Antibody Fv designs against a DUF433 domain-containing protein

The target was a DUF433 domain-containing protein from the Terrabacteria group.

Target sequence: MEFTGLRKSDDRAFPEITYVRGASGELVPVLRGTRLRVQTVVIAAHKWGFSPNQIATEYDLSEAQVNDVFAFYAAHSQEIDASIAAERIIEAANL

Starting antibody, numbered sequentially along each chain: VH: EVKLVESGGGLVKPGGSLKLSCAASGFTVSNYWMSWIRQTPEKRLEWVATIWAFLDVAYYPDSVKGRFTISKDNARNTLYLQMSSLRSGDTALYYCTRGFYLDADEAVWGQGTTVTVSS VL: DVLMTQTPLSLPVSLGDQASISCRSSQSLSLGKGLNSLEWYLQKPGQSPKLLIYKISKRFSGVPDRFSGSGSGTDFTLKISRVEAEDLGVYYCFQSSFYPYTFGSGTKLEIK

Every structure and binding outcome here came from prediction, and nothing was measured.

The first design changed heavy-chain Trp33 to Tyr in CDR-H1 and heavy-chain Tyr101 to Val in CDR-H3. The starting antibody could not be placed reliably on the target, so neither old residue had known contacts. The design scored below the start, which remained the running best. Its placement was also uncertain, leaving the loss unexplained.

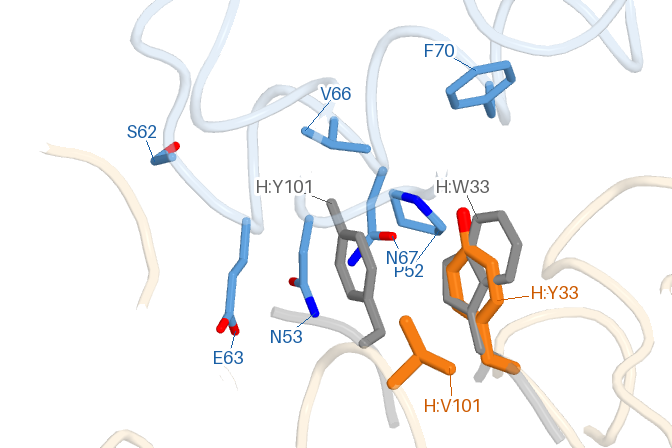
Heavy-chain Trp33 to Tyr and Tyr101 to Val near target Pro52, Asn53, Glu63, Asn67 and Phe70, with old side chains gray, new ones orange and target residues blue. Throughout, dashed lines are the polar contacts of just the one model drawn; the text goes by what most predictions agree on, which may be fewer bonds.

Heavy-chain Tyr101 to Val was next paired with light-chain Ser37 to Arg in CDR-L1, again at positions with no established contacts. This design was predicted to bind more weakly than the start. No dependable pose emerged to show why.

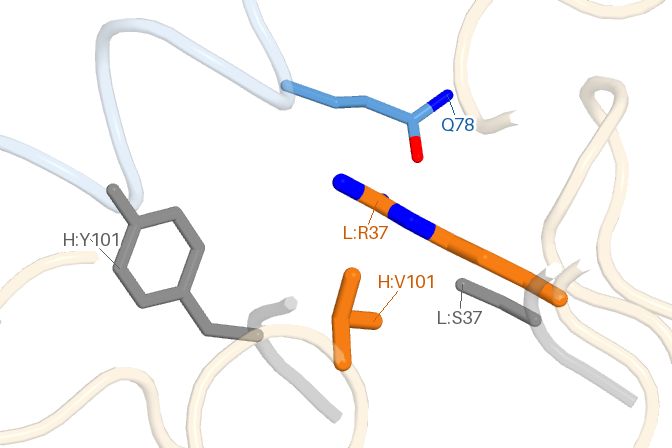
Heavy-chain Tyr101 to Val and light-chain Ser37 to Arg, with the old binder laid onto the new pose and target Gln78 drawn.

Two neighbors in CDR-H3 were then changed, heavy-chain Phe100 to Tyr and Tyr101 to Asp, neither with a known partner on the target. The result was inferior by the score. The loop had become more polar, but the pose was still too uncertain to link that to the outcome.

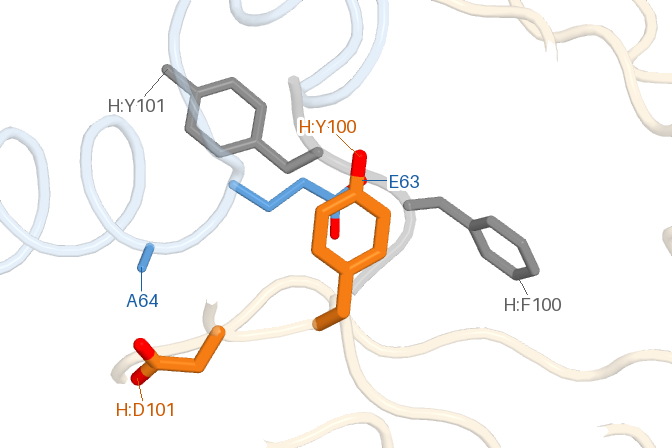
Heavy-chain Phe100 to Tyr and Tyr101 to Asp, with the old binder laid onto the new pose and target Glu63 and Ala64 drawn.

Another design combined heavy-chain Asp103 to Tyr in CDR-H3 with light-chain Tyr99 to Lys in CDR-L3, where the old contacts were likewise unknown. It scored below the start. The substitutions shifted the net charge toward positive, but produced no trustworthy interface to interpret.

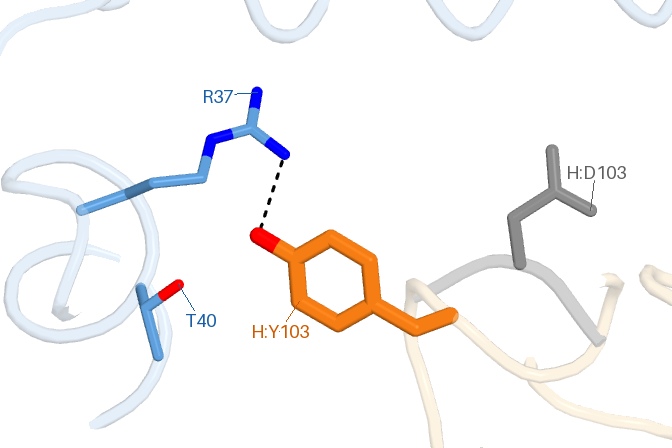
Heavy-chain Asp103 to Tyr, with the old binder laid onto the new pose and target Arg37 and Thr40 drawn.

Heavy-chain Asn31 to Ser in CDR-H1 was tried with light-chain Ser97 to Leu in CDR-L3, replacing two polar residues with no assigned contacts. The design was predicted to bind far more tightly and became the running best. It had a credible pose, in which light-chain Leu97 lay against target Asn53 and Gln54 and hydrogen-bonded through its backbone to target Ser51. Heavy-chain Ser31 made no consistent contact. Leucine may have supplied a surface for the start of that target helix to rest on, although the two substitutions were never tested apart.

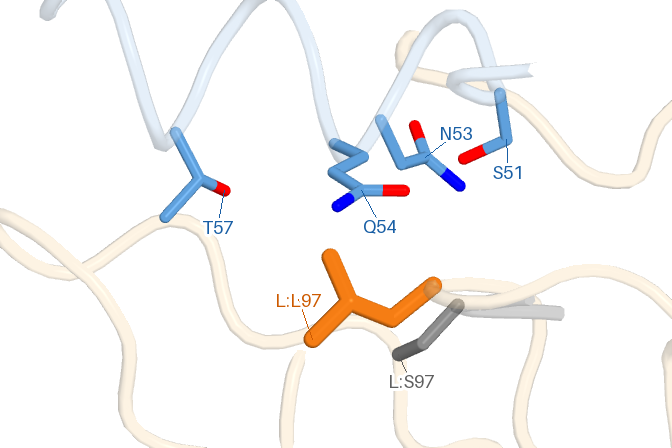
Light-chain Ser97 to Leu with target Ser51, Asn53, Gln54 and Thr57.

On that new background, light-chain Ser37 was changed to Phe. The serine had rested against target Asn53 and formed a hydrogen bond with it. The design scored below the running best. Phenylalanine still touched Asn53 but had no hydroxyl to bond with it, which suggested that this site valued a small polar partner over extra bulk.

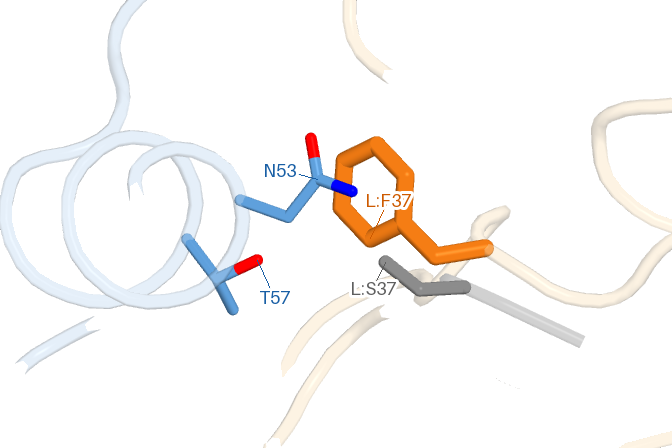
Light-chain Ser37 to Phe with target Asn53 and Thr57.

Heavy-chain Phe54 to Trp altered a CDR-H2 residue that had packed against Phe70 and Ala71 on a target helix. Predicted binding was weaker. Tryptophan kept both contacts and reached target Ala74, but heavy-chain Tyr101 lost its contact with target Pro52. The larger ring may have nudged the heavy chain out of position, gaining surface in one place at a cost in another.

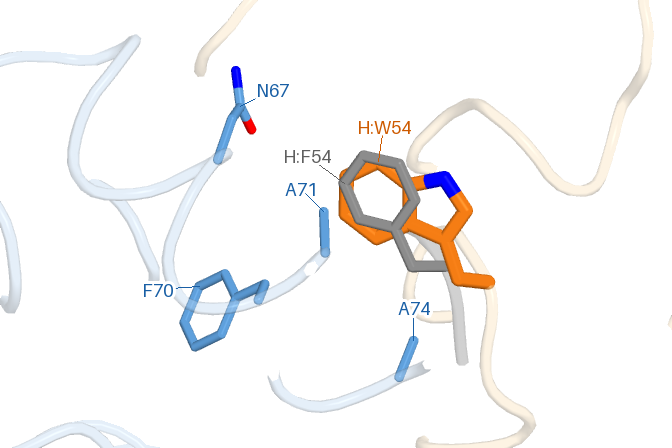
Heavy-chain Phe54 to Trp with target Asn67, Phe70, Ala71 and Ala74.

The next design changed heavy-chain Trp52 to Asn in CDR-H2 and heavy-chain Tyr101 to Phe. The tryptophan had covered target Ala45, His46 and Phe70, and the tyrosine had rested on target Pro52. Superior by the score, this design became the running best. Heavy-chain Asn52 only grazed target Phe70, while Phe101 kept the proline contact. Target Asn67 gained a hydrogen bond from heavy-chain Trp33 and packing from heavy-chain Phe54, although heavy-chain Tyr59 lost its bond to the backbone of target Ala45. Removing a bulky ring, a hydroxyl or both may have let the neighboring residues settle against the helix bearing Asn67.

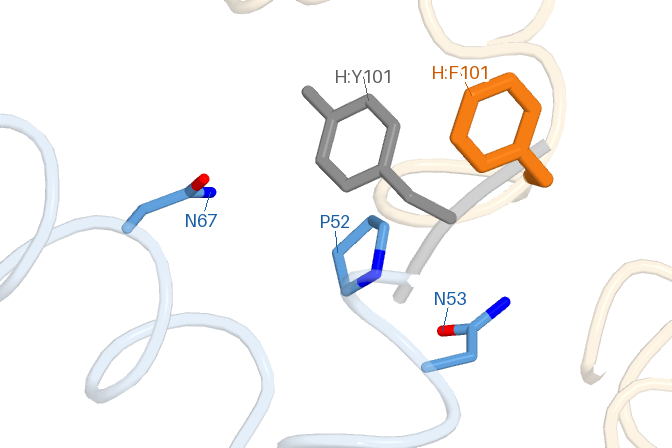
Heavy-chain Tyr101 to Phe with target Pro52, Asn53 and Asn67.

Heavy-chain Asn52, with its light touch on target Phe70, was then changed to Ile, alongside light-chain Tyr101 to Asn in CDR-L3. That tyrosine had packed against target Ser51. The pair scored below the running best. Isoleucine made fuller contact with Phe70, light-chain Asn101 had no stable partner, and the pose shifted. Heavy-chain Phe54 moved from target Asn67 and Phe70 to Ala74, and heavy-chain Trp33 lost its bond to Asn67. New contacts from heavy-chain Leu55 and Val57 apparently did not compensate, and either substitution could have caused the shift.

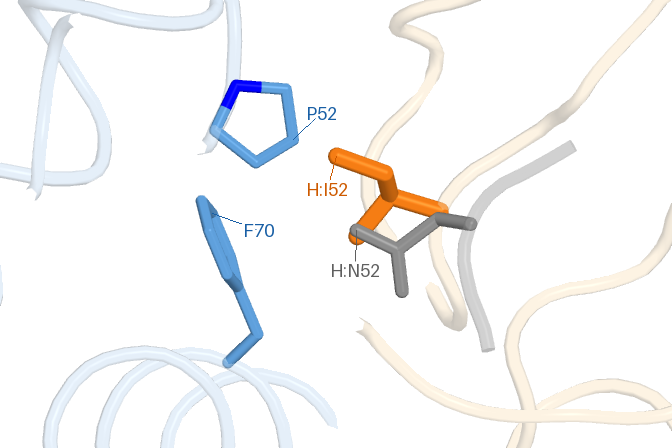
Heavy-chain Asn52 to Ile with target Pro52 and Phe70.

Heavy-chain Phe54 to Tyr came together with light-chain Ser37 to Leu. The phenylalanine had spanned target Asn67, Phe70 and Ala71, and the serine had hydrogen-bonded to target Asn53. This design was predicted to bind far more weakly. It could no longer be placed with confidence. Leucine could not supply the serine's bond, and tyrosine brought a hydroxyl to a largely nonpolar patch, so both were plausible causes.

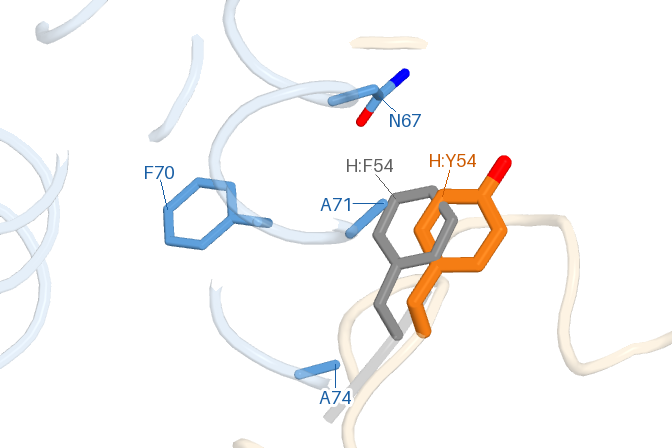
Heavy-chain Phe54 to Tyr, with the variant laid onto the earlier pose beside target Asn67, Phe70, Ala71 and Ala74.

Heavy-chain Trp33 to Lys was combined with light-chain Ser96 to Gln in CDR-L3. The tryptophan had packed against target Pro52 and Phe70 and bonded to Asn67, while the serine had bonded to target Asn53 through both backbone and side chain. The design fell far below the running best by the score. No reliable pose remained. Lysine lacked the broad ring that had bridged two target helices, and glutamine may have been too long for the serine's close bonding geometry.

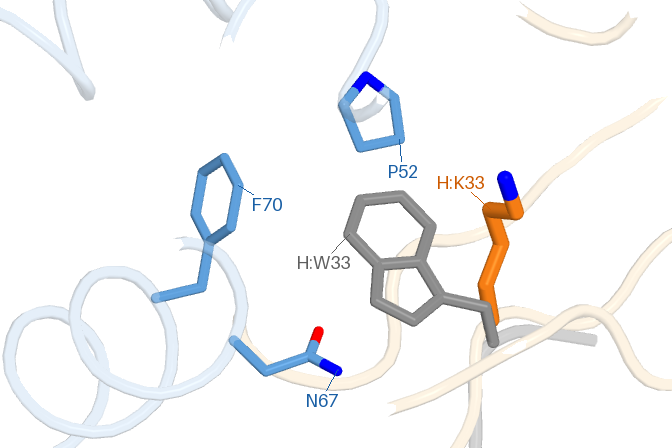
Heavy-chain Trp33 to Lys, with the variant laid onto the earlier pose beside target Pro52, Asn67 and Phe70.

Light-chain Phe98 to Tyr added a hydroxyl to a CDR-L3 ring that had lain against target Gln54. The design scored about level with the running best and was not carried forward. Tyrosine made the same contact, so the hydroxyl seemed to be tolerated without contributing anything.

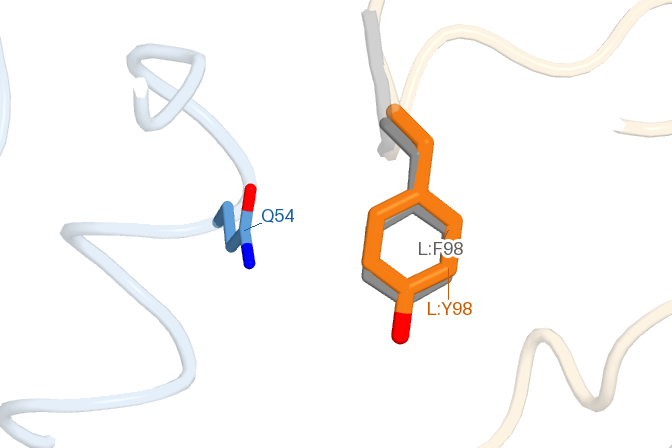
Light-chain Phe98 to Tyr with target Gln54.

Two more CDR-L3 residues were changed together, light-chain Tyr99 to Val and Tyr101 to Gly. Both had touched Ser51 in a target loop, and Tyr99 had also packed against target Phe50. The design was inferior by the score. Valine reached only Ser51, and glycine made no lasting contact. Heavy-chain Tyr59 gained a bond to the backbone of target Phe50, and heavy-chain Phe101 picked up target Ser51 and Asn53, but these gains seemingly did not replace the two rings' coverage of the loop.

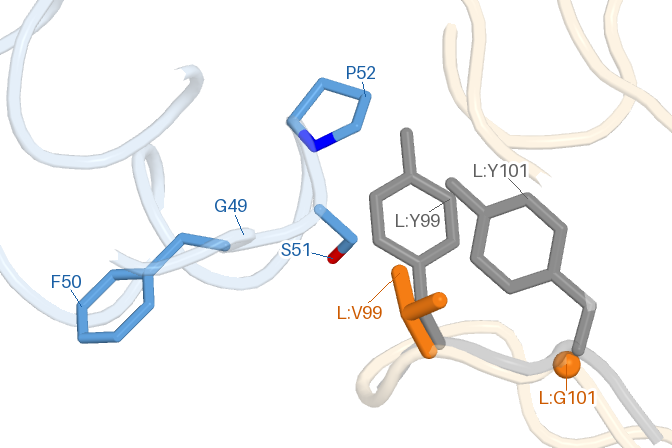
Light-chain Tyr99 to Val and Tyr101 to Gly with target Gly49, Phe50, Ser51 and Pro52.

Heavy-chain Val57 to Leu in CDR-H2 was paired with light-chain Gly32 to Arg in CDR-L1. The valine had contacted target His46, and the glycine had just brushed target Thr57. The design was predicted to bind more tightly and took over as the running best. Leucine reached target Ala45 as well as His46, and arginine formed a salt bridge with target Glu58. Heavy-chain Leu55 also gained contact with target Phe70, and heavy-chain Phe100 gained a backbone bond to target Asn53. Longer side chains at opposite edges of the site probably extended the interface, though their separate contributions were unknown.

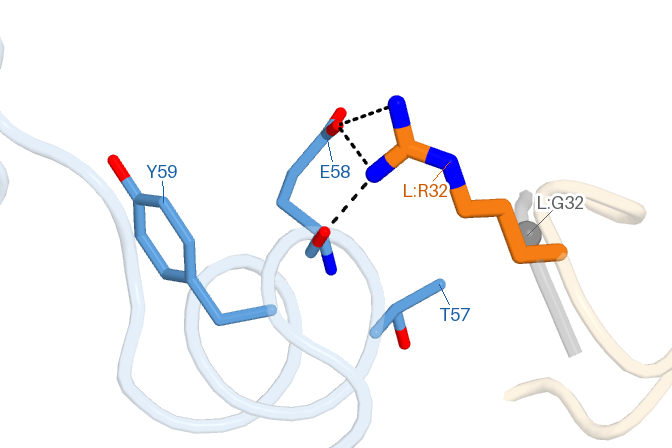
Light-chain Gly32 to Arg with target Thr57, Glu58 and Tyr59.

Heavy-chain Ala104 to Gly removed a methyl group from a CDR-H3 residue that had no regular contact with the target. This design scored above the running best and replaced it. Glycine also stayed clear of the target, while heavy-chain Tyr59 gained contact with target Gly49. The contacts explained little, but greater backbone freedom may have helped CDR-H3 fit.

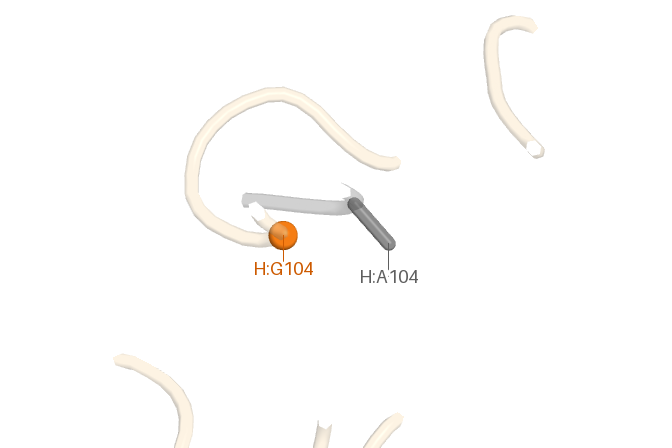
Heavy-chain Ala104 to Gly, with no target residue close enough to be drawn.

Light-chain Leu31 to Thr in CDR-L1 was then tried with light-chain Tyr99 to Ile. The leucine had rested on target Thr57, and the tyrosine on target Phe50 and Ser51. Predicted binding was far weaker. Threonine kept its partner, but isoleucine, like valine earlier, missed Phe50. Heavy-chain Phe101 lost target Asn67, light-chain Ser37 lost its packing on target Asn53, and heavy-chain Tyr59 switched its backbone partner from target Ala45 to Phe50. The salt bridge from light-chain Arg32 to target Glu58, which had lapsed in the running best, returned. That bridge evidently could not offset the disturbed packing.

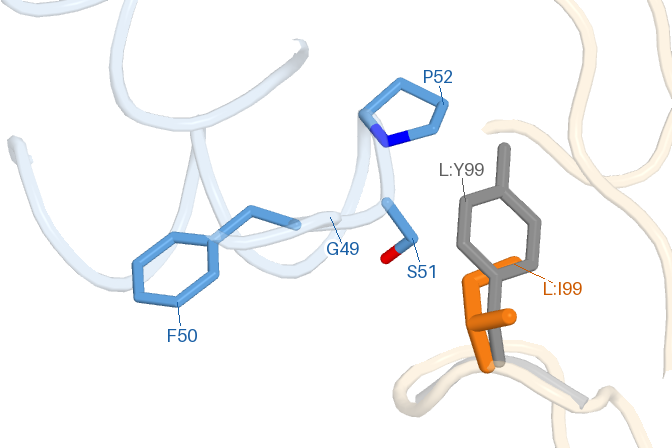
Light-chain Tyr99 to Ile with target Gly49, Phe50, Ser51 and Pro52.

Light-chain Tyr99 to Ile was also combined with heavy-chain Phe54 to Lys, replacing the ring on target Phe50 and Ser51 and the ring on target Asn67, Phe70 and Ala71. The design scored far below the running best. Isoleucine again reached only Ser51, and lysine scarcely met Ala71. Heavy-chain Trp33, Leu55 and Leu57 lost target Phe70, Tyr73 and His46, respectively, while other contacts formed. A flexible, charged side chain was probably a poor match for this nonpolar helix face, although the isoleucine may have shared the blame.

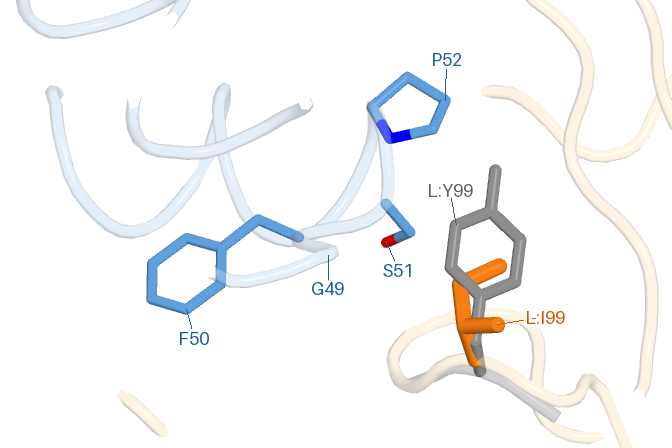
Light-chain Tyr99 to Ile, from the design that also carried heavy-chain Phe54 to Lys, with target Gly49, Phe50, Ser51 and Pro52.

Heavy-chain Phe101 to Tyr was paired with light-chain Leu97 to Ile. By then the phenylalanine sat among target Pro52, Asn53, Glu63, Val66 and Asn67, while the leucine packed against target Asn53 and Gln54 and bonded through its backbone to Ser51. The design was far inferior by the score. Tyrosine retained only a glancing contact with Asn53, and heavy-chain Phe100 took over Pro52, Glu63 and Val66. Isoleucine kept the backbone bond but lost the packing. The enclosed site may have had no room for a hydroxyl, and isoleucine's branch near the backbone may have spoiled the other fit.

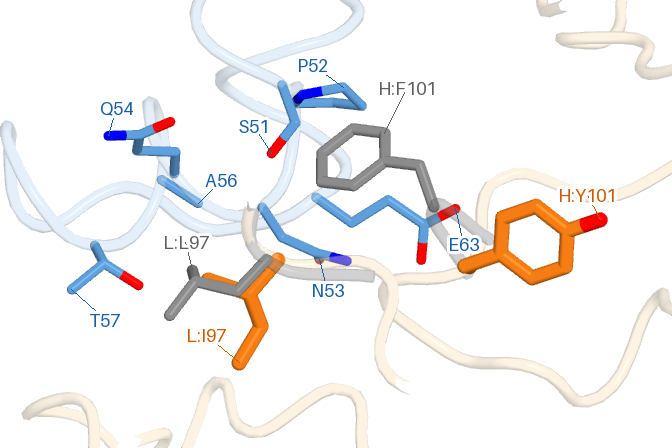
Heavy-chain Phe101 to Tyr and light-chain Leu97 to Ile with target Ser51, Pro52, Asn53, Gln54, Thr57 and Glu63.

The best design overall was the one that introduced heavy-chain Gly104. It also carried heavy-chain Ser31, Asn52, Leu57 and Phe101, and light-chain Arg32 and Leu97. It had a confidently modelled interface and was predicted to bind far more tightly than the start.

Its sequence was: VH: EVKLVESGGGLVKPGGSLKLSCAASGFTVSSYWMSWIRQTPEKRLEWVATINAFLDLAYYPDSVKGRFTISKDNARNTLYLQMSSLRSGDTALYYCTRGFFLDGDEAVWGQGTTVTVSS VL: DVLMTQTPLSLPVSLGDQASISCRSSQSLSLRKGLNSLEWYLQKPGQSPKLLIYKISKRFSGVPDRFSGSGSGTDFTLKISRVEAEDLGVYYCFQSLFYPYTFGSGTKLEIK

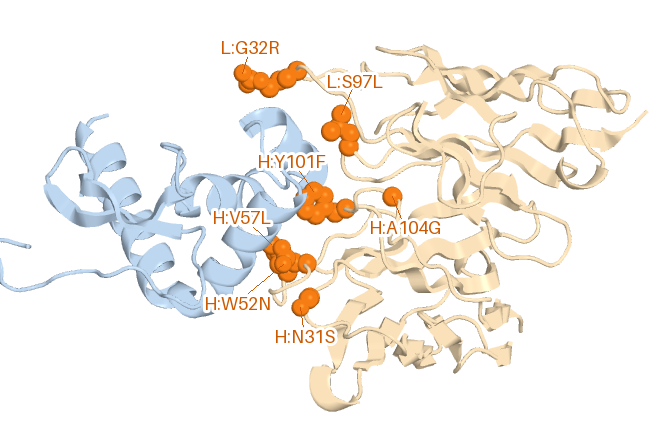
The whole final complex, with the target pale blue, the binder pale orange and side chains that differ from the start shown as orange spheres.

The predictions favored a binder that surrounded target Asn53 with hydrogen bonds and covered the nearby surface with well-fitted nonpolar side chains. Small polar serines at light-chain 37 and 96 bonded to Asn53, and leucine at light-chain 97 packed against Asn53 and Gln54. Heavy-chain Phe101 and Trp33 bridged from target Pro52 to the helix bearing Asn67 and Phe70, with heavy-chain Phe54 and Leu55 continuing along it. Tyrosines at light-chain 99 and 101 covered the target loop at Phe50 and Ser51, and heavy-chain Leu57 and Tyr59 reached the region around target Ala45. The favored designs also had a modest polar residue at heavy-chain 52 and glycine at heavy-chain 104. Light-chain 98 accepted either Phe or Tyr, and light-chain Arg32 ended up against target Thr57, so its salt bridge was not a dependable feature.

The predictions disfavored larger side chains at light-chain 37, larger or more polar ones at heavy-chain 54, small branched replacements for light-chain Tyr99, and a return to tyrosine at heavy-chain 101. Most of that evidence came from paired substitutions, and only light-chain Ser37 to Phe and heavy-chain Phe54 to Trp were shown to lower the score on their own. Heavy-chain Asp103 bonded through its backbone to target Glu63 while holding a like charge close to it, and a neutral replacement in this pose remained untested.